Designing a minibinder against a DUF5017 domain-containing protein

The surface we are looking at belongs to a DUF5017 domain-containing protein from Bacteroidota. It is built mostly from loops, with some strand and helix, and it mixes acidic, basic and hydrophobic side chains. Our binder is a small helical protein of 63 residues.

Here is the target: MKKLIYLFLFAFIASSAFMSCDDDEPSSPFKTVMLGAQENTTIDGFYSINLDKTYTLVEAAANQATIDLFCYYDGDKNKMTLTSPGANIAGVFTGDNAPENWEIQDTTYFHQLESTVLSVEQFDALTAVSPIETYYSEVDPKRKAKELAVDDLYAFITEDNYYGIFKVVSVIEGATGSVEFKYIIKK

And here is the starting binder: QLDINLSAEEIKELAAMVKEMTKEEGEDDDKVTAPPEQYQLRRELMRHLKRAMKHRAEQAAAQ

Co-folded model of the target and the binder:
Amino acid sequence: MKKLIYLFLFAFIASSAFMSCDDDEPSSPFKTVMLGAQENTTIDGFYSINLDKTYTLVEAAANQATIDLFCYYDGDKNKMTLTSPGANIAGVFTGDNAPENWEIQDTTYFHQLESTVLSVEQFDALTAVSPIETYYSEVDPKRKAKELAVDDLYAFITEDNYYGIFKVVSVIEGATGSVEFKYIIKK
Amino acid sequence: QLDINLSAEEIKELAAMVKEMTKEEGEDDDKVTAPPEQYQLRRELMRHLKRAMKHRAEQAAAQ
Repeated sequence: MKKLIYLFLFAFIASSAFMSCDDDEPSSPFKTVMLGAQENTTIDGFYSINLDKTYTLVEAAANQATIDLFCYYDGDKNKMTLTSPGANIAGVFTGDNAPENWEIQDTTYFHQLESTVLSVEQFDALTAVSPIETYYSEVDPKRKAKELAVDDLYAFITEDNYYGIFKVVSVIEGATGSVEFKYIIKK
Repeated sequence: QLDINLSAEEIKELAAMVKEMTKEEGEDDDKVTAPPEQYQLRRELMRHLKRAMKHRAEQAAAQ
């Protein structure tokens, strides 16, 4: 009786140890994406959160309904911006495929998070069960995440009601530049 | 759960109205201030318009 109980407890502890090591750790809930600005010819500028796929301008114009995010360079401020087609960005892209000419312009709304609300350390510690949606606020939503700097944090909501948080990982200013961000999403 | 049957002309008019709303708010910080239910309604309308446009495109391709 006691020996059988100890054997059961030992097996339970061993199973917990294995699950705590490699088998218990699911893949990261984060994705990291790099988007190129409007003149970048090597890094795609448009992104679908639902499909986890980047698109060129031409490809995005052919897949308008799924585009949640794109990156552009604001030449007047010398700063990079993350936005969506519904923000009505004009005069940045040229030609019939420019997002301002799309029939479907999904809008993503952004709310910048101060470090007192969520720090970089707290962001990096988020998990798949974290209450992501509580960070988004509709008190002062923006249609652009402007003047991006490394470690900036934004809560966001897509047109399809996906809640997310992103952190800026790297920024290269310029029309041939890029923005790299790490994000977690709750669908 | 709004199932609205929209004509091609009604879809174009509503899409233009939604586009105009978003374009006119694009100047300074693109600030949008509204009650939460209004944002939800806008997103529902956009999803319905996307379905209607897709359905219309599929019908045109079949003919």

All the structures and binding effects we discuss are computed predictions, and none is measured. Each design is made from, and compared with, the best one so far, which I call the current lead.

We begin with E9A/M53R, and predicted affinity rises sharply. The starting binder cannot be placed reliably on the target, but this one can. In its second helix, Arg53 forms a salt bridge with target Glu103 and rests against Gln64 and Ile104, while Ala9, in its first helix, has no lasting contact. Arginine offers both a charge and a long chain for packing, which plausibly suits this patch, although we cannot separate the two mutations. Both go forward in the current lead.

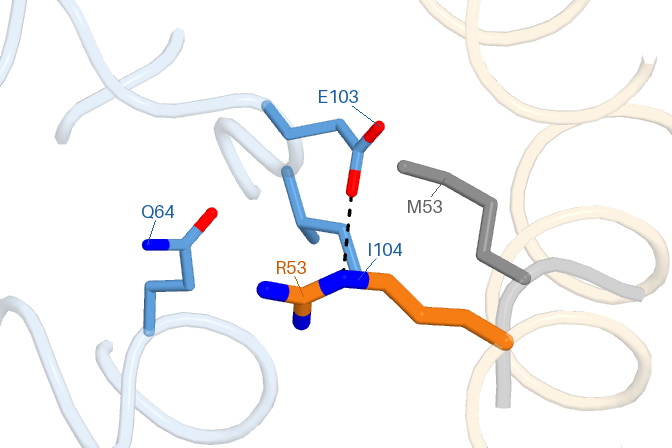
M53R beside target Gln64, Glu103 and Ile104, with the old side chain gray, the new one orange and the target residues blue. Only one of the repeated predictions is pictured each time, with dashes for its possible hydrogen bonds; only those that persist from model to model count as bonds in the text.

With K23W, the modelled interaction gets much weaker. The binder's Lys23, in the first helix, only grazes target Arg143, yet with tryptophan there, no dependable complex emerges. The rigid ring may be too bulky for the nearby target loops, so lysine stays.

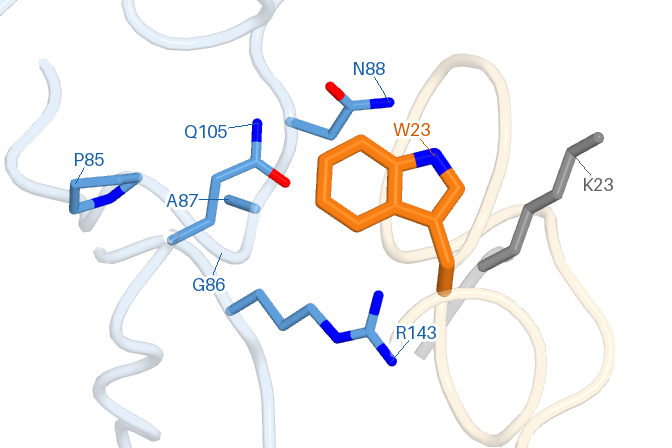
K23W laid onto the earlier design's pose, with target Pro85, Gly86, Ala87, Asn88, Gln105 and Arg143.

V32T, in the binder's loop, leaves predicted affinity about the same. Valine nestles against target Tyr109, Pro141 and Arg143, whereas the more polar threonine only brushes Tyr109 and Pro141. Binder Asp30 loses its backbone hydrogen bond with target Arg143, but its neighbour Asp29 gains bonds to Arg143 and Asn88, which may compensate. We keep valine.

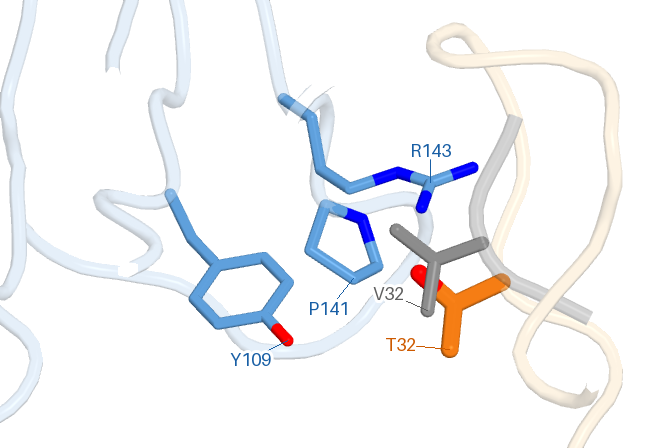
V32T with target Tyr109, Pro141 and Arg143.

A15R is predicted to weaken binding greatly. In the binder's first helix, Ala15 lies against target Glu103. Arginine might seem a natural partner for that acid, but the binder no longer settles into a credible position. Perhaps there is room only for a small side chain.

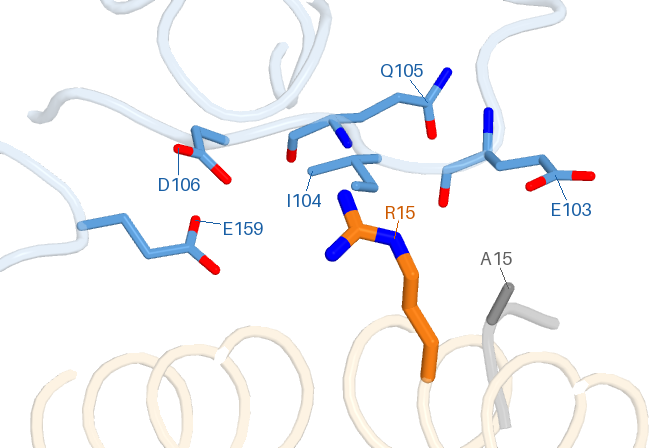
A15R with target Glu103, Ile104, Gln105, Asp106 and Glu159.

Next comes M46N, in the second helix, and predicted affinity increases. Methionine leans on target Ile104 and Glu159. Asparagine stays against Glu159 and hydrogen bonds to both it and Asp106, suggesting that this acidic patch prefers a hydrogen bond donor to a greasy chain. Elsewhere, binder Lys19 gains a bond to the backbone of target Glu100, binder Arg42 bonds to target Tyr109, and binder Thr22 meets target Gly86, though binder Leu49 leaves Ile104. This becomes the current lead.

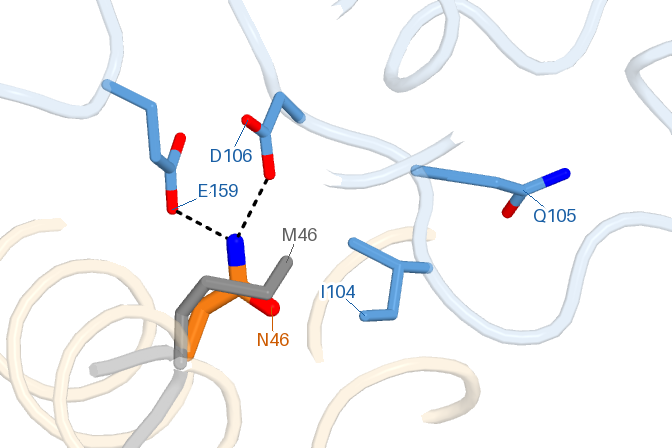
M46N with target Ile104, Gln105, Asp106 and Glu159.

Predicted affinity falls with K31R. In the binder's loop, Lys31 uses its backbone to hydrogen bond to target Arg143. Arginine gives that up for a salt bridge with target Asp140 and contact with Lys142. The charge is unchanged, so the cost may lie in drawing the loop out of position.

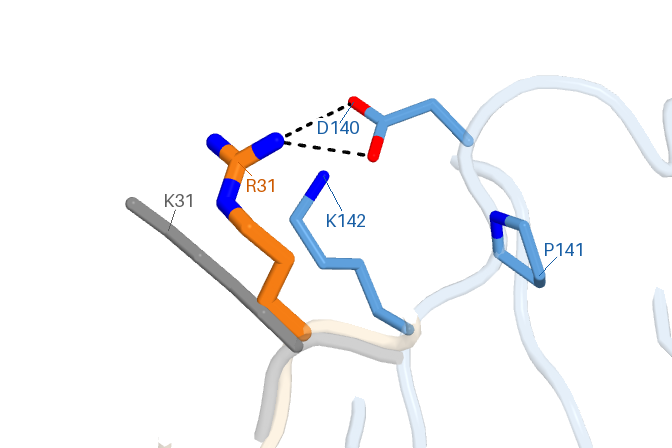
K31R with target Asp140, Pro141 and Lys142.

The pair T22S/N46H makes little difference to the modelled interaction. Binder Ser22 trades threonine's packing against target Gly86 for hydrogen bonds to the Gly86 backbone and to Asn88. Binder His46 loses asparagine's bonds to target Asp106 and Glu159, but lies against both and bonds to the Gln105 backbone. Gains and losses may cancel, and neither mutation is kept.

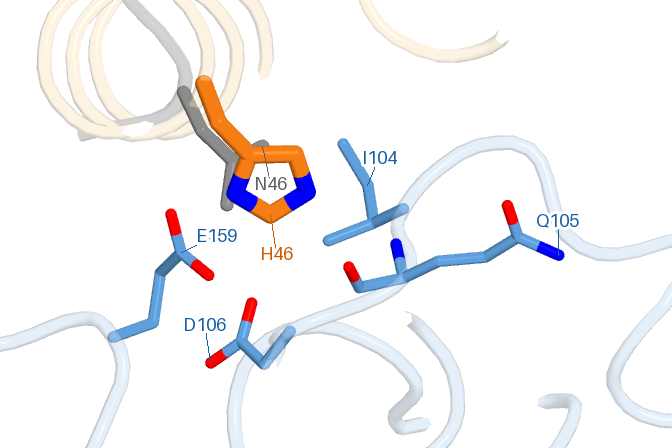
N46H with target Ile104, Gln105, Asp106 and Glu159.

After R47E, predicted affinity is essentially unchanged. In the binder's second helix, Arg47 hydrogen bonds to the backbone of target Glu159; glutamate instead puts a negative charge near target Asp160. That looks unfavorable, but other contacts shift too, and a new salt bridge from binder Glu25 to target Arg143 may help offset it. Arginine remains.

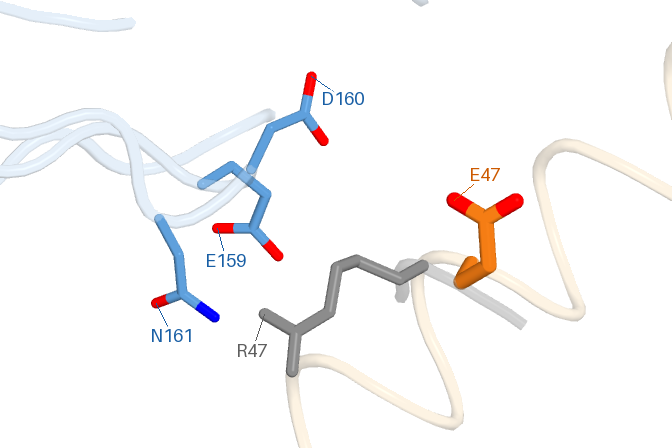
R47E with target Glu159, Asp160 and Asn161.

Now take E25K: predicted affinity decreases. The binder's Glu25, in the first helix, hydrogen bonds to target Tyr109, while lysine finds no regular partner. Lysine cannot accept a bond from the tyrosine hydroxyl, and its charge may be unwelcome near target Arg143.

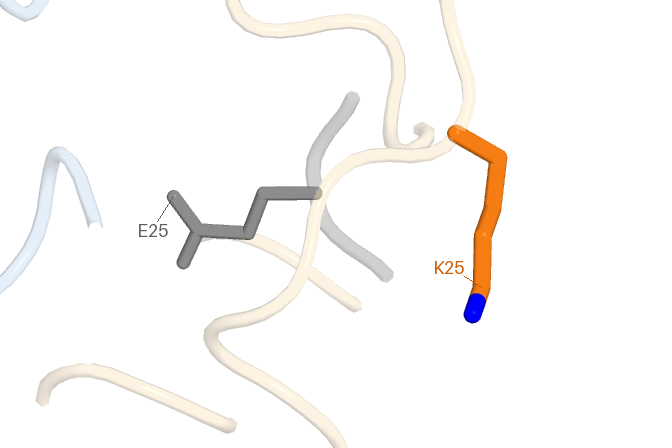
E25K, with the old binder laid onto the new pose and no target residue near enough to draw.

R42N/R53V makes the modelled interaction far weaker. In the current lead, binder Arg42 bonds to target Tyr109 and pairs with Glu159, while binder Arg53 pairs with target Glu103 and touches Ile104. With short, neutral replacements, no reliable binding arrangement is found. Losing those salt bridges is a likely cause, though we cannot divide the blame.

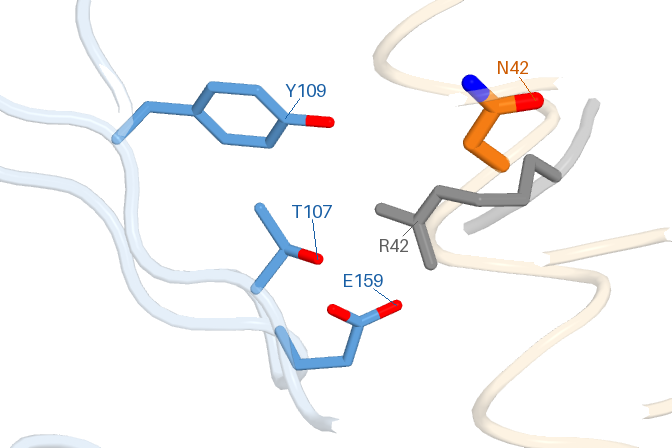
R42N with target Thr107, Tyr109 and Glu159.

With E25Y, predicted affinity falls steeply. The glutamate's hydrogen bond to target Tyr109 disappears, and the new ring hardly reaches target Arg143. Binder Arg42 and Arg43 also lose their contacts with Tyr109. Since lysine and tyrosine both fare worse here, glutamate probably helps organize the interface around that target ring.

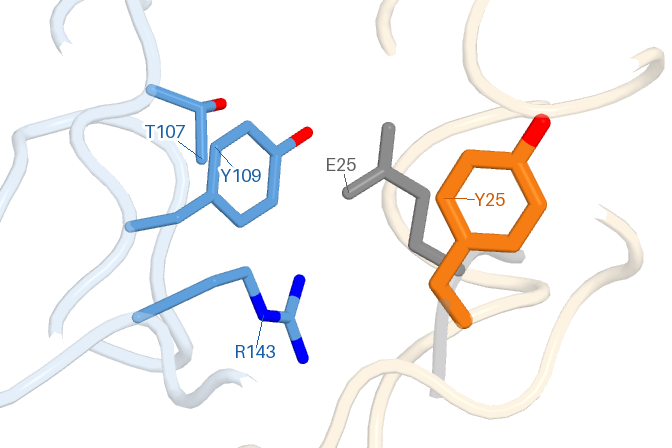
E25Y with target Thr107, Tyr109 and Arg143.

K19Q has no clear effect on predicted affinity. From the binder's first helix, Lys19 hydrogen bonds to the backbones of target Glu100 and Trp102 and touches Gln105. Glutamine keeps just the Trp102 bond, so a neutral donor appears sufficient. The current lead retains lysine.

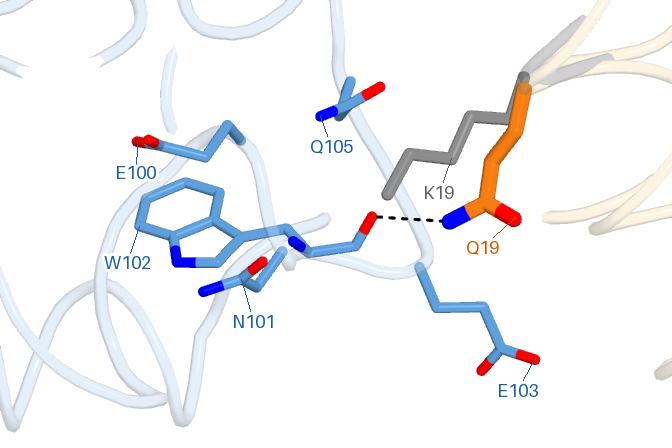
K19Q with target Glu100, Asn101, Trp102, Glu103 and Gln105.

The design D29R/R42A is predicted to weaken binding severely. In the binder's loop, Asp29 sits against target Ile89 and forms a salt bridge with Lys144, and arginine reverses its charge. Alanine removes the binder side chain that engages target Tyr109 and Glu159. The resulting complex is too uncertain to interpret. Both designs lacking binder Arg42 fare badly, but each carries another mutation that could be responsible.

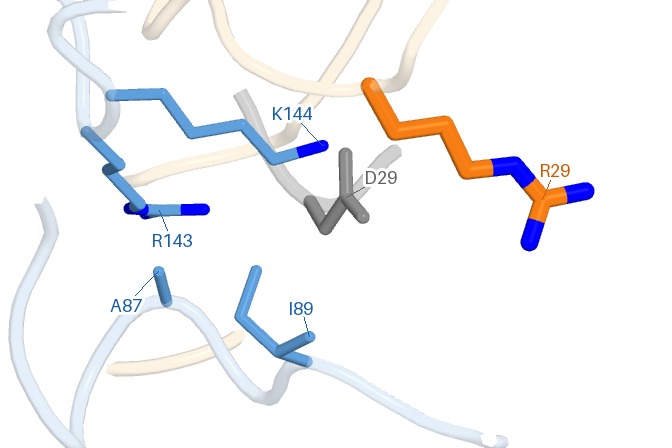
D29R with target Ala87, Ile89, Arg143 and Lys144.

With E27K, the modelled interaction gets stronger. Neither glutamate nor lysine at this loop position makes a persistent target contact, so direct contacts do not explain the result. Nearby, though, the backbone of binder Gly26 gains a hydrogen bond to target Arg143, and binder Asp29 gains a salt bridge with target Lys146. Lysine may ease repulsion within this very acidic stretch of the binder and help it take a suitable shape. This is now the current lead.

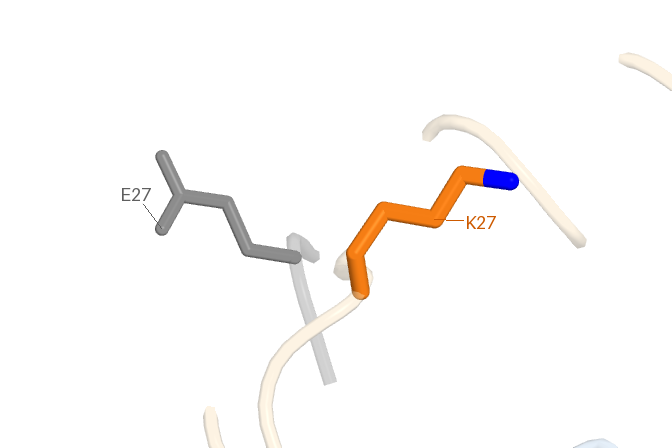
E27K, with no target residue near enough to draw.

K31Q/R43E brings a large decrease in predicted affinity. In the binder's second helix, Arg43 lies against target Tyr109 and Glu159 and hydrogen bonds to Asn161 and the backbones of Thr158 and Glu159. Glutamate loses those bonds and sets its negative charge beside Glu159. Binder Gln31, meanwhile, lacks lysine's backbone bond to target Arg143 and only skims Asp140, Pro141 and Lys142. Repulsion is a plausible cause, but both mutations may contribute.

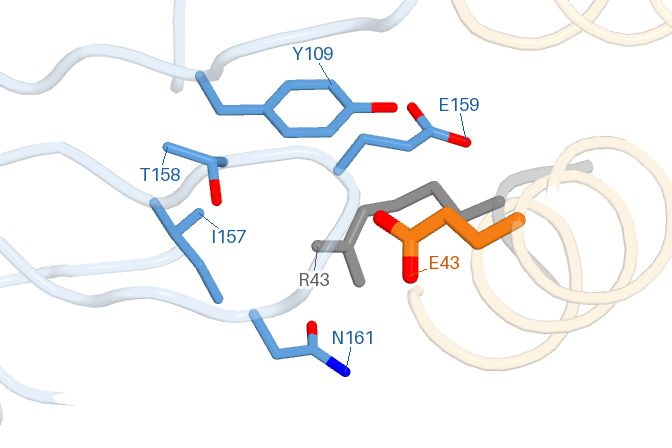
R43E with target Tyr109, Ile157, Thr158, Glu159 and Asn161.

N46M restores the original residue, and predicted affinity falls. Methionine regains contact with target Ile104, as does binder Leu49, but asparagine's hydrogen bonds to target Asp106 and Glu159 are gone. Binder Lys50 also loses its packing against Ile104 and Asp106, and binder Gln40 its bond to target Glu138. The exchange favors asparagine in both directions, supporting the idea that polar bonding matters more here than hydrophobic contact.

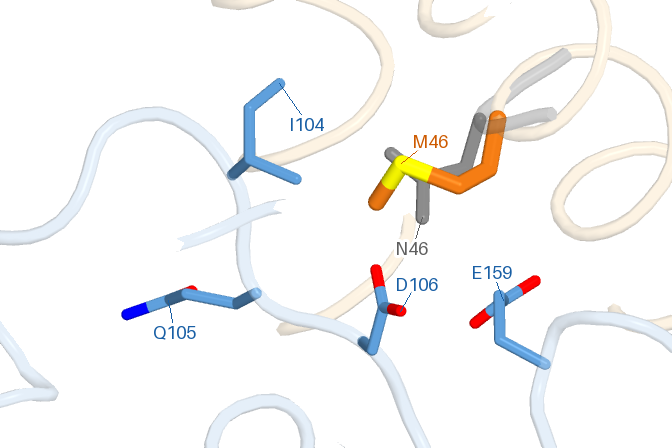
N46M with target Ile104, Gln105, Asp106 and Glu159.

For D28N/Q40R, the modelled interaction holds about steady. Binder Asp28 bonds through its backbone to target Arg143, which asparagine scarcely touches. In the binder's second helix, Arg40 replaces glutamine's hydrogen bond to target Glu138 with a salt bridge. The mutations may each be neutral or may offset one another, and neither goes forward.

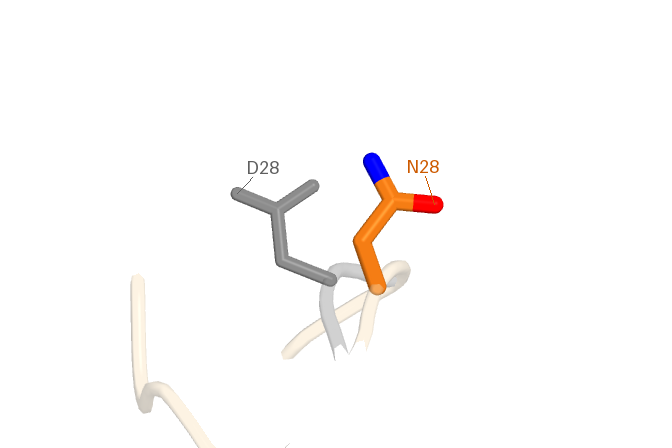
D28N, with no target residue near enough to draw.

With V32A, predicted affinity decreases sharply. Valine fits against target Tyr109, Pro141 and Arg143, while alanine holds no stable contact. The neighbouring binder residues Asp29, Asp30 and Lys31 lose contacts with target Lys146, Lys144 and Arg143, respectively. Since threonine is tolerated in an earlier lead, a branched side chain of about valine's size may be what steadies this loop.

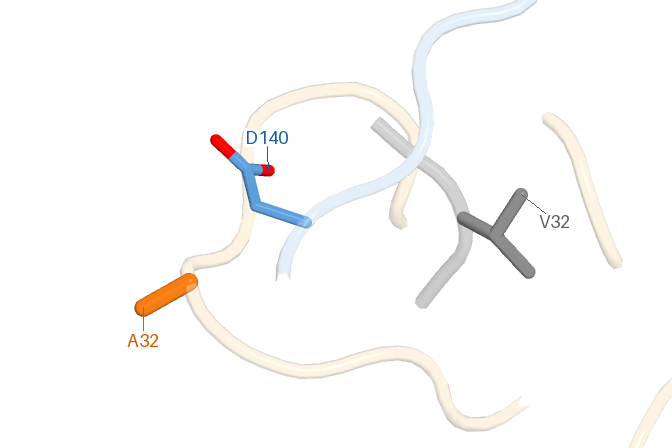
V32A, with the old binder laid onto the new pose and target Asp140 drawn.

The best design overall therefore carries E9A/E27K/M46N/M53R. Its interface is confidently modelled, and its predicted affinity is far above that of the starting binder.

Here is its sequence: QLDINLSAAEIKELAAMVKEMTKEEGKDDDKVTAPPEQYQLRRELNRHLKRARKHRAEQAAAQ

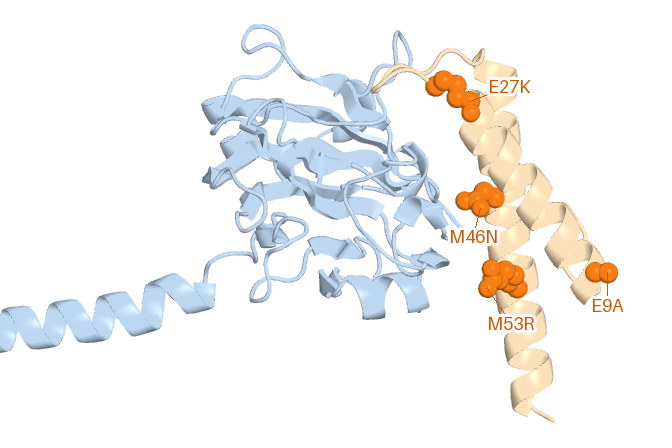
The whole final complex, with the target pale blue, the binder pale orange and the side chains changed by E9A/E27K/M46N/M53R as orange spheres.

So what does this target want? Against its acidic patch of Glu103, Asp106, Glu159 and Asp160, the predictions favor a helix bearing positive charges and hydrogen bond donors. The binder supplies Arg42, Arg43, Lys50 and Arg53, although the evidence for these comes from contacts and paired mutations. At binder position 46, the case for asparagine over methionine is direct.

Around the target's Tyr109 and its basic Arg143, Lys144 and Lys146, the predictions favor a binder with glutamate at 25, acidic side chains at 29 and 30, a valine-sized branch at 32, and a loop backbone placed to hydrogen bond with Arg143. Lysine is preferred to glutamate at 27, apparently for indirect reasons, while binder positions 19, 22, 28, 40 and 47 show some tolerance.

The predictions argue against arginine at binder position 15 or 31, tryptophan at 23, lysine or tyrosine at 25, and alanine at 32. They also suggest caution in removing the arginines at 42, 43 and 53, which face the target's acidic patch.